The target was a thiopeptide-type bacteriocin biosynthesis protein from an unclassified Chryseobacterium, possibly just one domain of it.

Target sequence: MKRKFIPGSEWLYLKIYTGVKTADLILEEAVQPLVEYLQENNYISKWFFIRYNDPKPHLRVRFRLNNINDYDKILNKINESLKEYIESDEISNIVIDTYNREIERYGENTIEEAETLFCINSEFTLQCVHYDDEEKIIVSLFYIDEVLSKLNLSTEEKLNWIKDFNIAFK

Starting minibinder: MDISVDELLDKYVNSDEFFSAINAFLDENTKEARRGLMLAILDLPKTLFNIDDDDDSFDKLLDDDDVIDSFFSAFDQ

Here is the predicted structure of the unmutated complex.
């Protein structure tokens, strides 16, 4: 139902401006421990991220708050977790923005389930950020194969899904 | 060879949470829901790799009904 989540509402949307080569470092050393802390203290129910390049390379990280009254505590923990990298200039800029759900893209009745899949996907990726590109391709194929099995696709249908798979590795 | 791949799949892709989310898309069973599920599955490359922002090939690929059944290529396993 709700499409827009401004700063201080149920979703905290954080943009971390860092170079392409340093992004995995930030994810592994800062984001992963931050997420673990927020989950252990029941501050968040879901989170996810993507990599983005426009206008400059950055990580887009979204957190779903269990209680909006914890916003200041969560923001303080984010600042503590990123402070070292800001001082070293590995992070050039941080922005808090409005999360706009892409309801038309993921379905109005399935957008929250899409966000669950984004969360699982991001958790999986954090375990794989230290892999080289070939290993990341391999684990992507295993992940996709397992998901296609949940869709009750035959082996031939899986192969058809895989045949034209065109992943841009840039 | 990475033995942790089976552990990762069991933890994240074989979980009750993952299954529940997948079933919501399957129960909806519209063209929009199938497209949305496919897009959500393909979100993994956006987390693992730095994909160029002007590459809308995934969106165009998924707008073609024939593509859903022939989506992946060169899988030798």
């Amino acid at each position: 139902m709700k499409r827009k989540f401004i700063p201080g509402s149920e979703w905290l949307y954080l943009k971390i401006y860092t170079g392409v080569k340093t992004a995995d470092l930030i994810l592994e050393e800062a984001v992963q421990p931050l997420v673990e802390y927020l989950q252990e203290n029941n501050y968040i129910s879901k989170w996810f991220f993507i990599r983005y390049n426009d206008p400059k390379p950055h990580l887009r990280v979204r957190f779903r708050l269990n209680n909006i009254n914890d916003y200041d505590k969560i923001l303080n923990k984010i600042n503590e977790s990123l402070k070292e990298y800001i001082e070293s200039d590995e992070i050039s800029n941080i922005v808090i923005d409005t999360y706009n759900r892409e309801i038309e893209r993921y379905g109005e009745n399935t957008i929250e389930e899409a966000e669950t899949l984004f969360c699982i996907n991001s958790e999986f990726t954090l375990q794989c950020v230290h892999y080289d590109d070939e290993e990341k391709i391999i684990v992507s194929l295993f992940y996709i194969d397992e998901v296609l099995s949940k869709l009750n696709l035959s082996t031939e249908e899986k192969l058809n899904w895989i045949k034209d798979f065109n992943i841009a590795f840039k | 060879m990475d033995i942790s791949v089976d552990e990762l799949l069991d933890k994240y892709v074989n979980s009750d949470e993952f299954f529940s989310a997948i079933n919501a898309f399957l129960d909806e069973n519209t063209k929009e829901a199938r497209r949305g599920l496919m897009l959500a599955i393909l979100d993994l490359p956006k987390t693992l790799f730095n994909i160029d922002d002007d590459d809308d090939s995934f969106d165009k690929l998924l707008d073609d009904d024939d593509v859903i059944d022939s989506f992946f290529s060169a899988f030798d396993q």

All structures and binding effects described here were computed, and none was measured.

## Variant 1: Thr47

Changing the binder's threonine 47 to glycine was predicted to be harmless. In helix 3, threonine had touched the target's Phe49 and hydrogen-bonded to its Thr125. Glycine kept only a backbone hydrogen bond to the target's Arg51, suggesting that the side chain was dispensable. The starting design remained the template, the best so far.

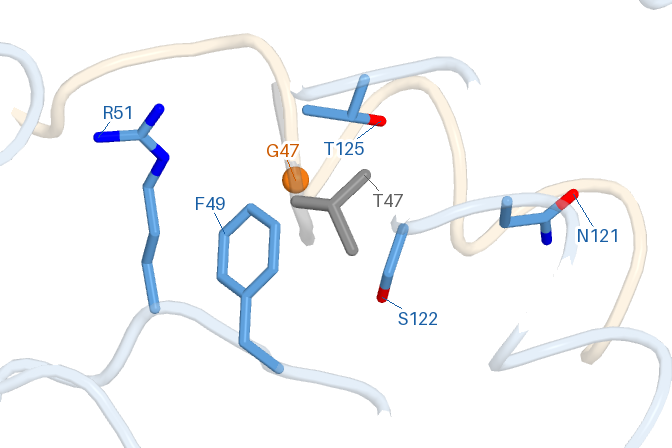
Threonine 47 to glycine near Phe49, Arg51 and Thr125, with the old side chain gray, the new residue orange and target residues blue. Dashes in these pictures mark polar contacts in a single prediction; the text goes by what most predictions agree on, which may be fewer bonds.

## Variant 2: Asp52 and Leu61

Aspartate 52 to tyrosine, with leucine 61 to histidine, ranked about level with the template and was not kept. Both original residues had only grazed the target. The loop tyrosine reached the target's Val20, Arg51, Tyr52, Asn53 and Pro57, while the histidine met its Asp164. Losing the backbone pairing between binder Lys46 and target Arg51 may have offset these gains.

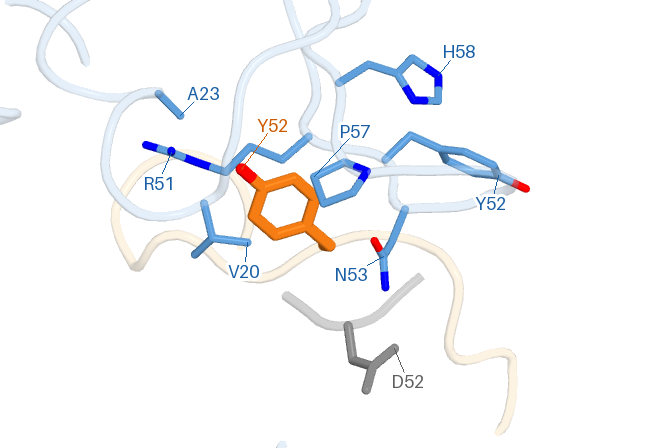
Aspartate 52 to tyrosine, overlaid near the target's Val20, Arg51, Tyr52, Asn53 and Pro57.

## Variant 3: Tyr12 and Phe25

Tyrosine 12 to isoleucine plus phenylalanine 25 to asparagine was expected to give a weaker binder. In helix 1, isoleucine traded the target's Phe124 and Gln127 for Cys119 and Ile120. In helix 2, the small, polar asparagine lost the ring's hold on target Thr110, Glu113, Ala114 and Leu117. The binder also shifted, and either lost ring could have been responsible.

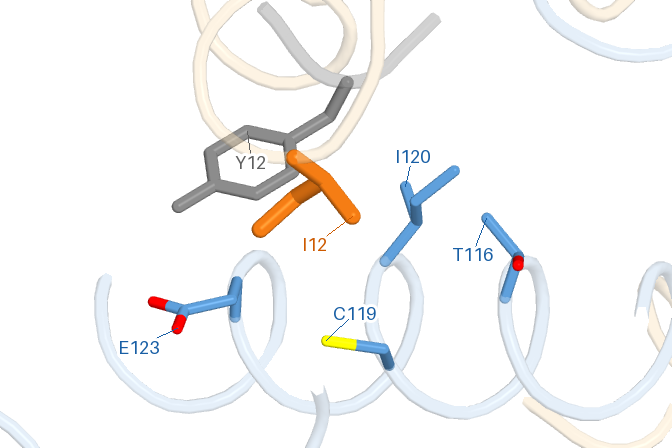
Tyrosine 12 to isoleucine, overlaid near the target's Cys119, Ile120 and Glu123.

## Variant 4: Asp53

Replacement of aspartate 53 with leucine left the rank essentially unchanged, and the template stayed. This loop aspartate had hydrogen-bonded to the target backbone at Asn53 and Asp54, whereas leucine found no lasting contact. Either those bonds were worth little or new contacts elsewhere compensated, such as a salt bridge from binder Arg34 to target Asp164.

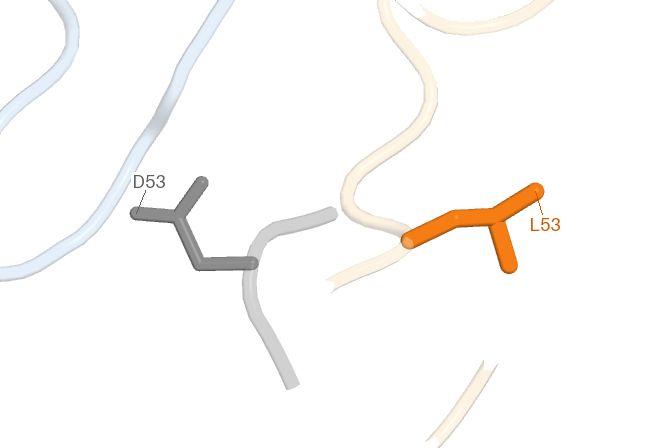
Aspartate 53 to leucine, overlaid, with no target residue near enough to draw.

## Variant 5: Ala40

Alanine 40 to tyrosine was neither superior nor inferior by the score, and was not adopted. Alanine, in helix 3, had rested against the target's Tyr106 and Leu117. Tyrosine kept Leu117, reached Asn121 and hydrogen-bonded to Tyr143, but binder Lys46 lost its backbone pairing. There appeared to be room for a ring, though no net reward.

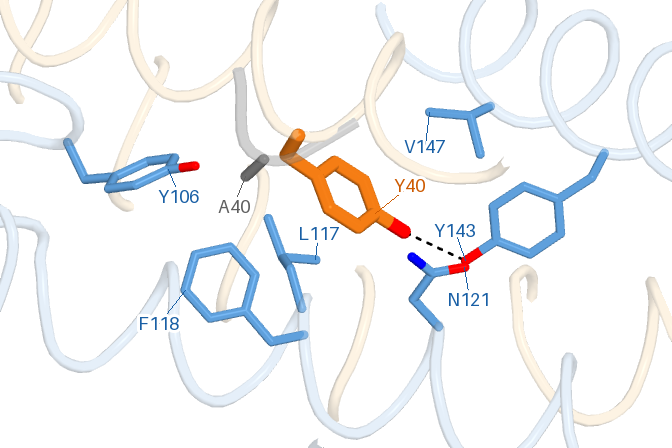
Alanine 40 to tyrosine among the target's Tyr106, Leu117, Asn121 and Tyr143.

## Variant 6: Ala21 and Phe72

The variant combining alanine 21 to aspartate and phenylalanine 72 to isoleucine ranked lower. Alanine had fitted against the target's Glu113, Thr116 and Leu117; aspartate lost Glu113 and put a charge beside the leucine. In helix 5, isoleucine lost the phenylalanine's contacts with target Leu148 and Ile162. Either a poorly placed charge or reduced hydrophobic packing could explain the drop.

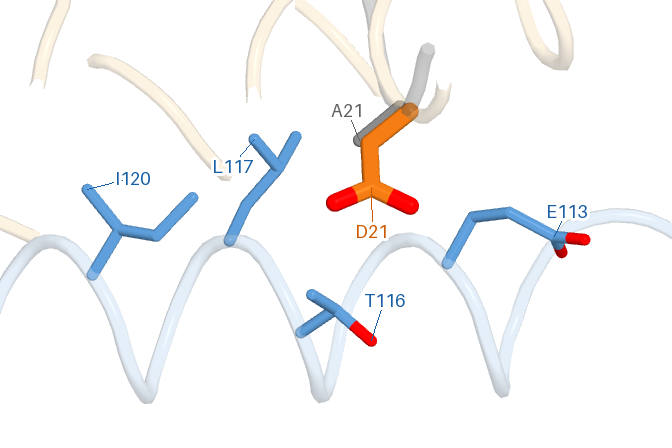
Alanine 21 to aspartate beside the target's Glu113, Thr116 and Leu117.

## Variant 7: Ile22 and Ser73

Together, isoleucine 22 to proline and serine 73 to threonine were predicted to be harmful. Proline retained the target's Leu117 and added Leu151, while threonine merely brushed Thr155 from a previously unengaged position. Proline lacks a backbone NH and may have distorted helix 2, where binder Phe25 and Glu28 both lost contacts, although its effect was not isolated.

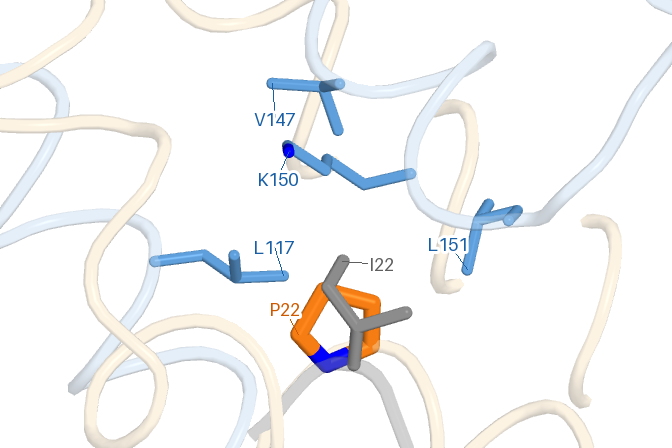
Isoleucine 22 to proline near the target's Leu117 and Leu151.

## Variant 8: Phe25 and Leu48

A weaker binder was expected from phenylalanine 25 to glutamate with leucine 48 to isoleucine. Like asparagine earlier, glutamate abandoned the target patch around Ala114 and Leu117. Isoleucine still touched target Thr125 and Lys136 but lost the backbone hydrogen bond to the latter. The repeated pattern suggested that position 25 needed a hydrophobic side chain, though both tests included a second replacement.

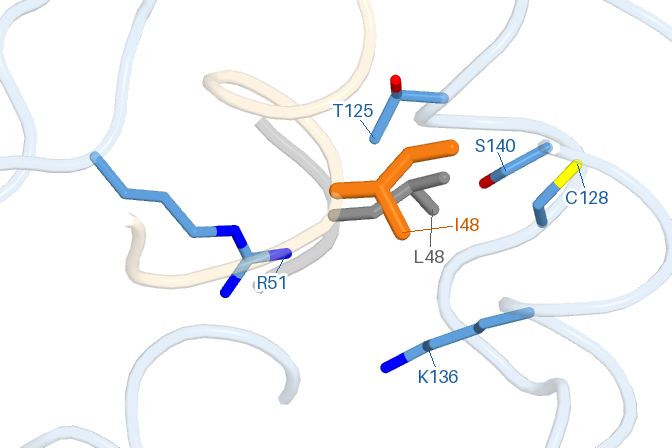
Leucine 48 to isoleucine near the target's Thr125 and Lys136.

## Variant 9: Glu28 and Phe71

With glutamate 28 to glutamine and phenylalanine 71 to isoleucine, the design ranked higher and became the template. Glutamine preserved the hydrogen bond to target Asn109 and the contact with Thr110, while removing a negative charge from a helix facing the target's Glu113. In helix 5, isoleucine leaned on target Leu153, where phenylalanine had leaned on Trp161. Less repulsion or a better hydrophobic fit may have helped, but the two could not be separated.

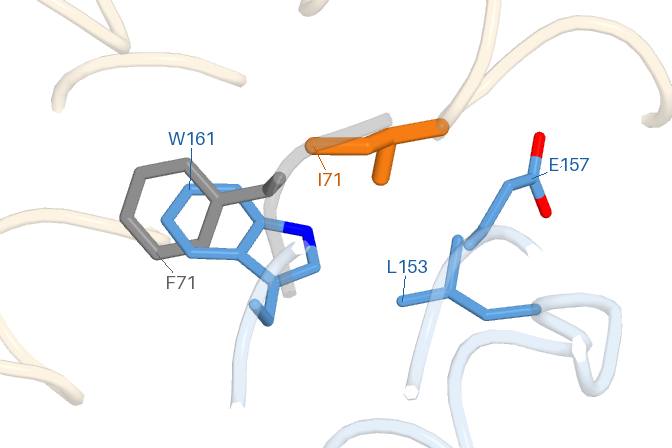
Phenylalanine 71 to isoleucine, overlaid near the target's Leu153 and Trp161.

## Variant 10: Met1 and Asn50

Methionine 1 to serine and asparagine 50 to leucine were predicted to be harmless as a pair, and were not carried forward. Serine gave up the terminal contact with target Tyr131. In the loop after helix 3, leucine exchanged a hydrogen bond to target Asn53 and contact with Val20 for broader packing along Arg51, Tyr52, Asn53 and Pro57.

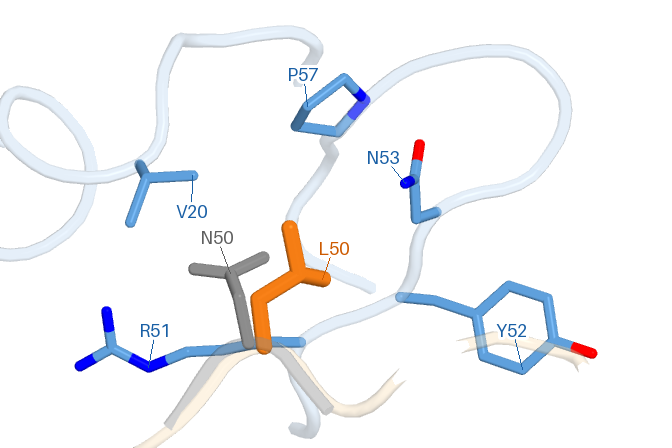
Asparagine 50 to leucine near the target's Val20, Arg51, Tyr52, Asn53 and Pro57.

## Variant 11: Ala74

Alanine 74 to glycine was superior by the score and joined the template. Alanine, in helix 5, had only skimmed the target's Asn152, and glycine made no persistent contact. Binder Asp53 gained a hydrogen bond to target Asn53 in another part of the interface, but the local contacts did not explain the improvement.

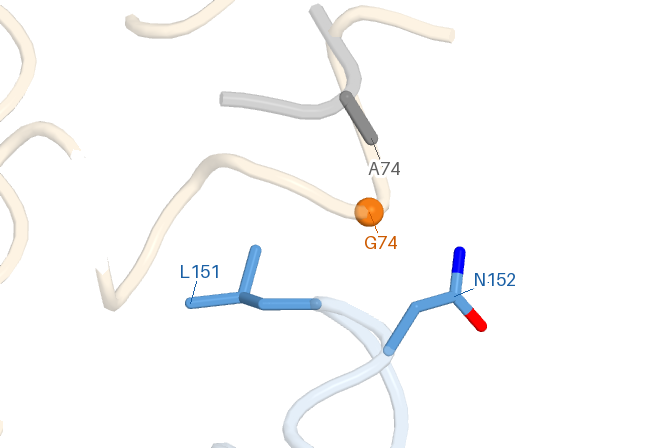
Alanine 74 to glycine near the target's Leu151 and Asn152.

## Variant 12: Ile41

Shortening isoleucine 41 to valine made no appreciable difference to the rank, so isoleucine stayed. It had bridged from helix 3 to the target's Leu117 and Val147, while valine reached only Val147. A slightly smaller hydrophobic residue was apparently sufficient.

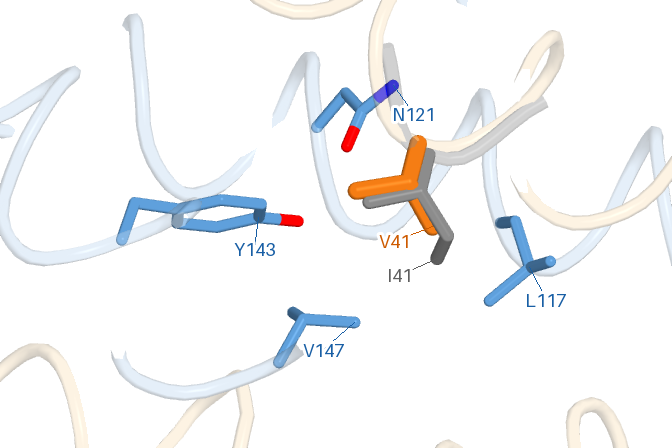
Isoleucine 41 to valine near the target's Leu117 and Val147.

## Variant 13: Leu44

Leucine 44 to phenylalanine was predicted to be harmful. The ring kept leucine's contacts from helix 3 to the target's Asn121, Ser140 and Tyr143, and added Phe124. However, binder Val13, Phe19 and Ala40 lost their respective contacts with target Val147, Lys150 and Leu117. The extra bulk probably disturbed the seating of the surrounding helices.

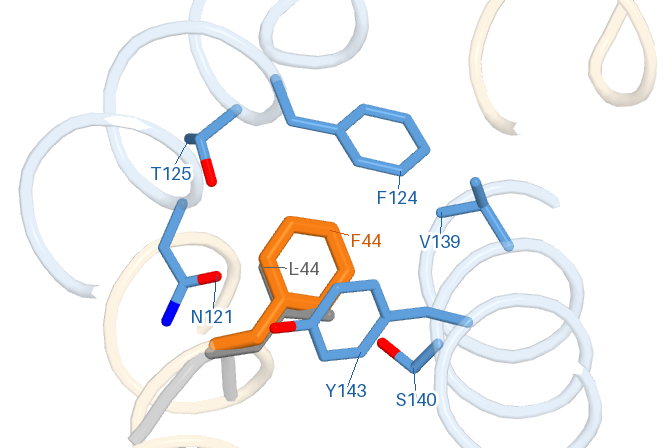
Leucine 44 to phenylalanine among the target's Asn121, Phe124, Ser140 and Tyr143.

## Variant 14: Leu42 and Phe49

Pairing leucine 42 to phenylalanine with phenylalanine 49 to glycine proved inferior by the score. Position 42 touched the target's Ile144 and Trp161 with either side chain. Glycine, however, lost the ring's packing against target Lys136, Ile137 and Phe169, and binder Lys46 lost its backbone pairing. Removing a hydrophobic anchor and loosening the loop seemed the likelier cause, though neither replacement was tried alone.

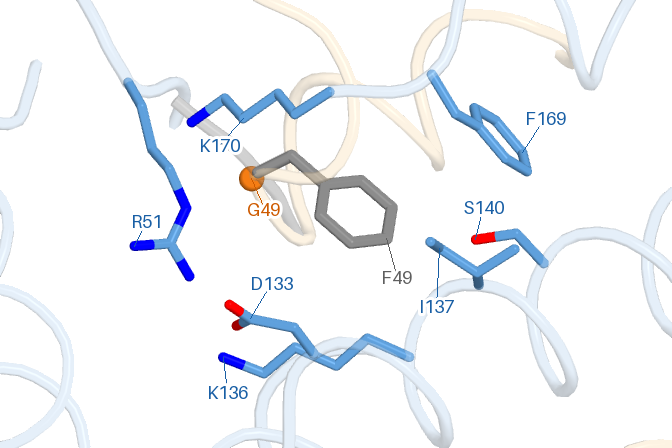
Phenylalanine 49 to glycine near the target's Lys136, Ile137 and Phe169.

## Variant 15: Asn50

On its own, asparagine 50 to leucine ranked below the template. Leucine again lay along the target's Arg51, Tyr52, Asn53 and Pro57, and hydrogen bonds to Asn53 from binder positions 50, 51 and 53 disappeared. Variant 10 had tolerated this replacement, but alongside Ser1 and before Gly74 was adopted. The cost may therefore have depended on how fully that polar network had formed.

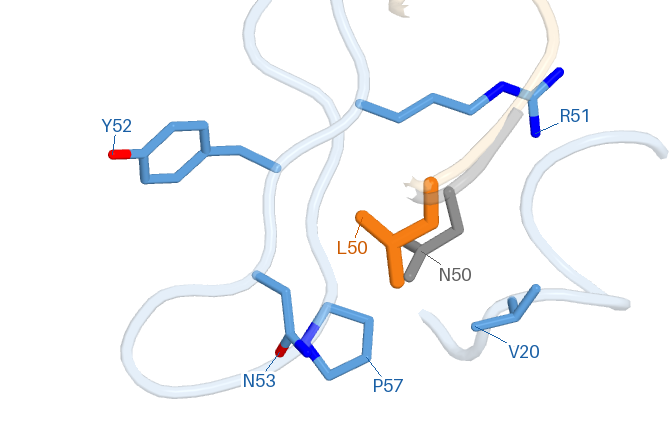
Asparagine 50 to leucine beside the target's Arg51, Tyr52, Asn53 and Pro57.

## Variant 16: Val13

Valine 13 to glutamine was expected to make a much weaker binder. Valine had nestled from helix 1 against the target's Tyr143, Glu146 and Val147. Glutamine lost Tyr143 and only grazed Glu146, Val147 and Lys150, and the binder shifted. A longer, polar side chain was probably a poor match for a site suited to a compact hydrophobic one.

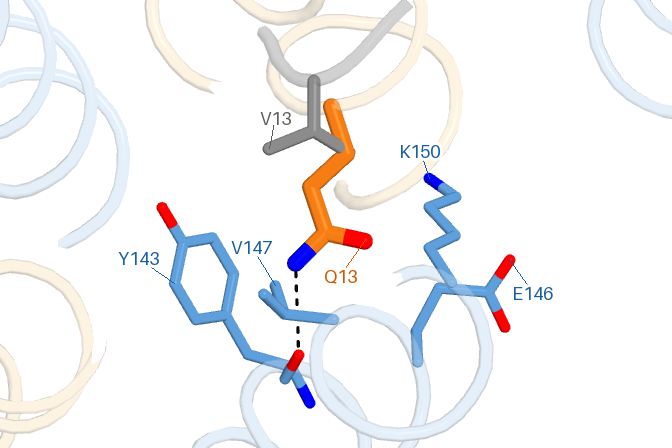
Valine 13 to glutamine near the target's Tyr143, Glu146, Val147 and Lys150.

## Variant 17: Phe19 and Leu48

Phenylalanine 19 to leucine, combined with leucine 48 to serine, ranked far lower. Position 19 kept its contact with target Lys150. At position 48 in helix 3, serine retained target Thr125 and made a backbone hydrogen bond to Arg51, but lost Lys136 and Ser140. The binder moved on the target. Lost hydrophobic bulk at 48 was the more apparent cause, although Leu19 could have contributed.

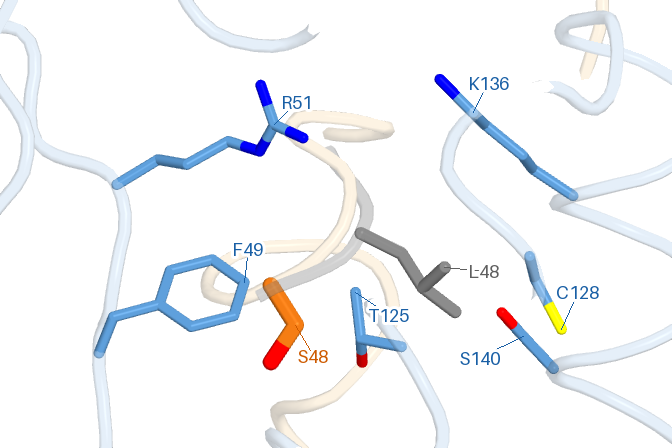
Leucine 48 to serine near the target's Arg51, Thr125, Lys136 and Ser140.

## Variant 18: Met38 and Ile51

The replacements methionine 38 to arginine and isoleucine 51 to asparagine were jointly predicted to be harmful. Arginine still touched target Trp161 but brought a charge to a hydrophobic area. Asparagine kept the backbone bond to target Asn53 but lost Phe169, and neighboring loop bonds to Asn53 broke. Either move away from a nonpolar side chain could have mattered.

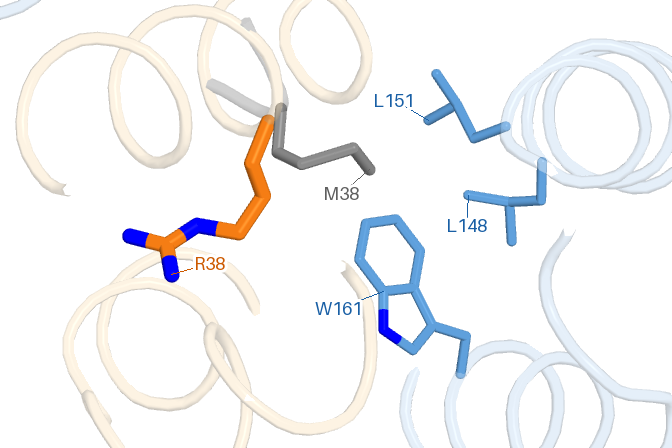
Methionine 38 to arginine near the target's Leu148, Leu151 and Trp161.

## The final design and the target's preferences

The best design was variant 11, carrying glutamate 28 to glutamine, phenylalanine 71 to isoleucine and alanine 74 to glycine. It ranked far higher than the start, with a confidently predicted interface.

Final sequence: MDISVDELLDKYVNSDEFFSAINAFLDQNTKEARRGLMLAILDLPKTLFNIDDDDDSFDKLLDDDDVIDSIFSGFDQ

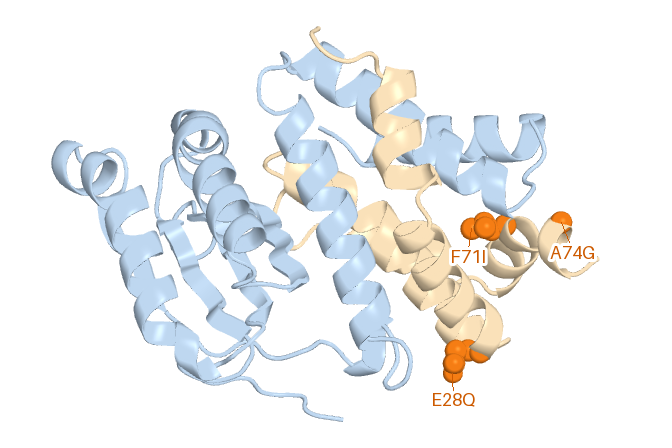
The final complex, with the target pale blue, the binder pale orange and side chains changed from the start as orange spheres.

The predictions favored hydrophobic coverage of the target's helices with side chains of fitting size. The clearest cases were the binder's compact Val13 against target Tyr143 and Val147, and leucine over phenylalanine at 44. Paired replacements suggested keeping rings at binder positions 12, 25, 49 and 72, alanine at 21, and nonpolar residues at 38, 48 and 51.

At the margins, the predictions favored Asn50 in the final loop for hydrogen bonding to target Asn53, Gln28 together with Ile71, and, for unclear reasons, Gly74. Positions 40, 41, 47 and 53 each tolerated a replacement. They argued against polar or charged residues on the hydrophobic patches, probably against proline within helix 2, and against adding bulk merely to touch more of the target.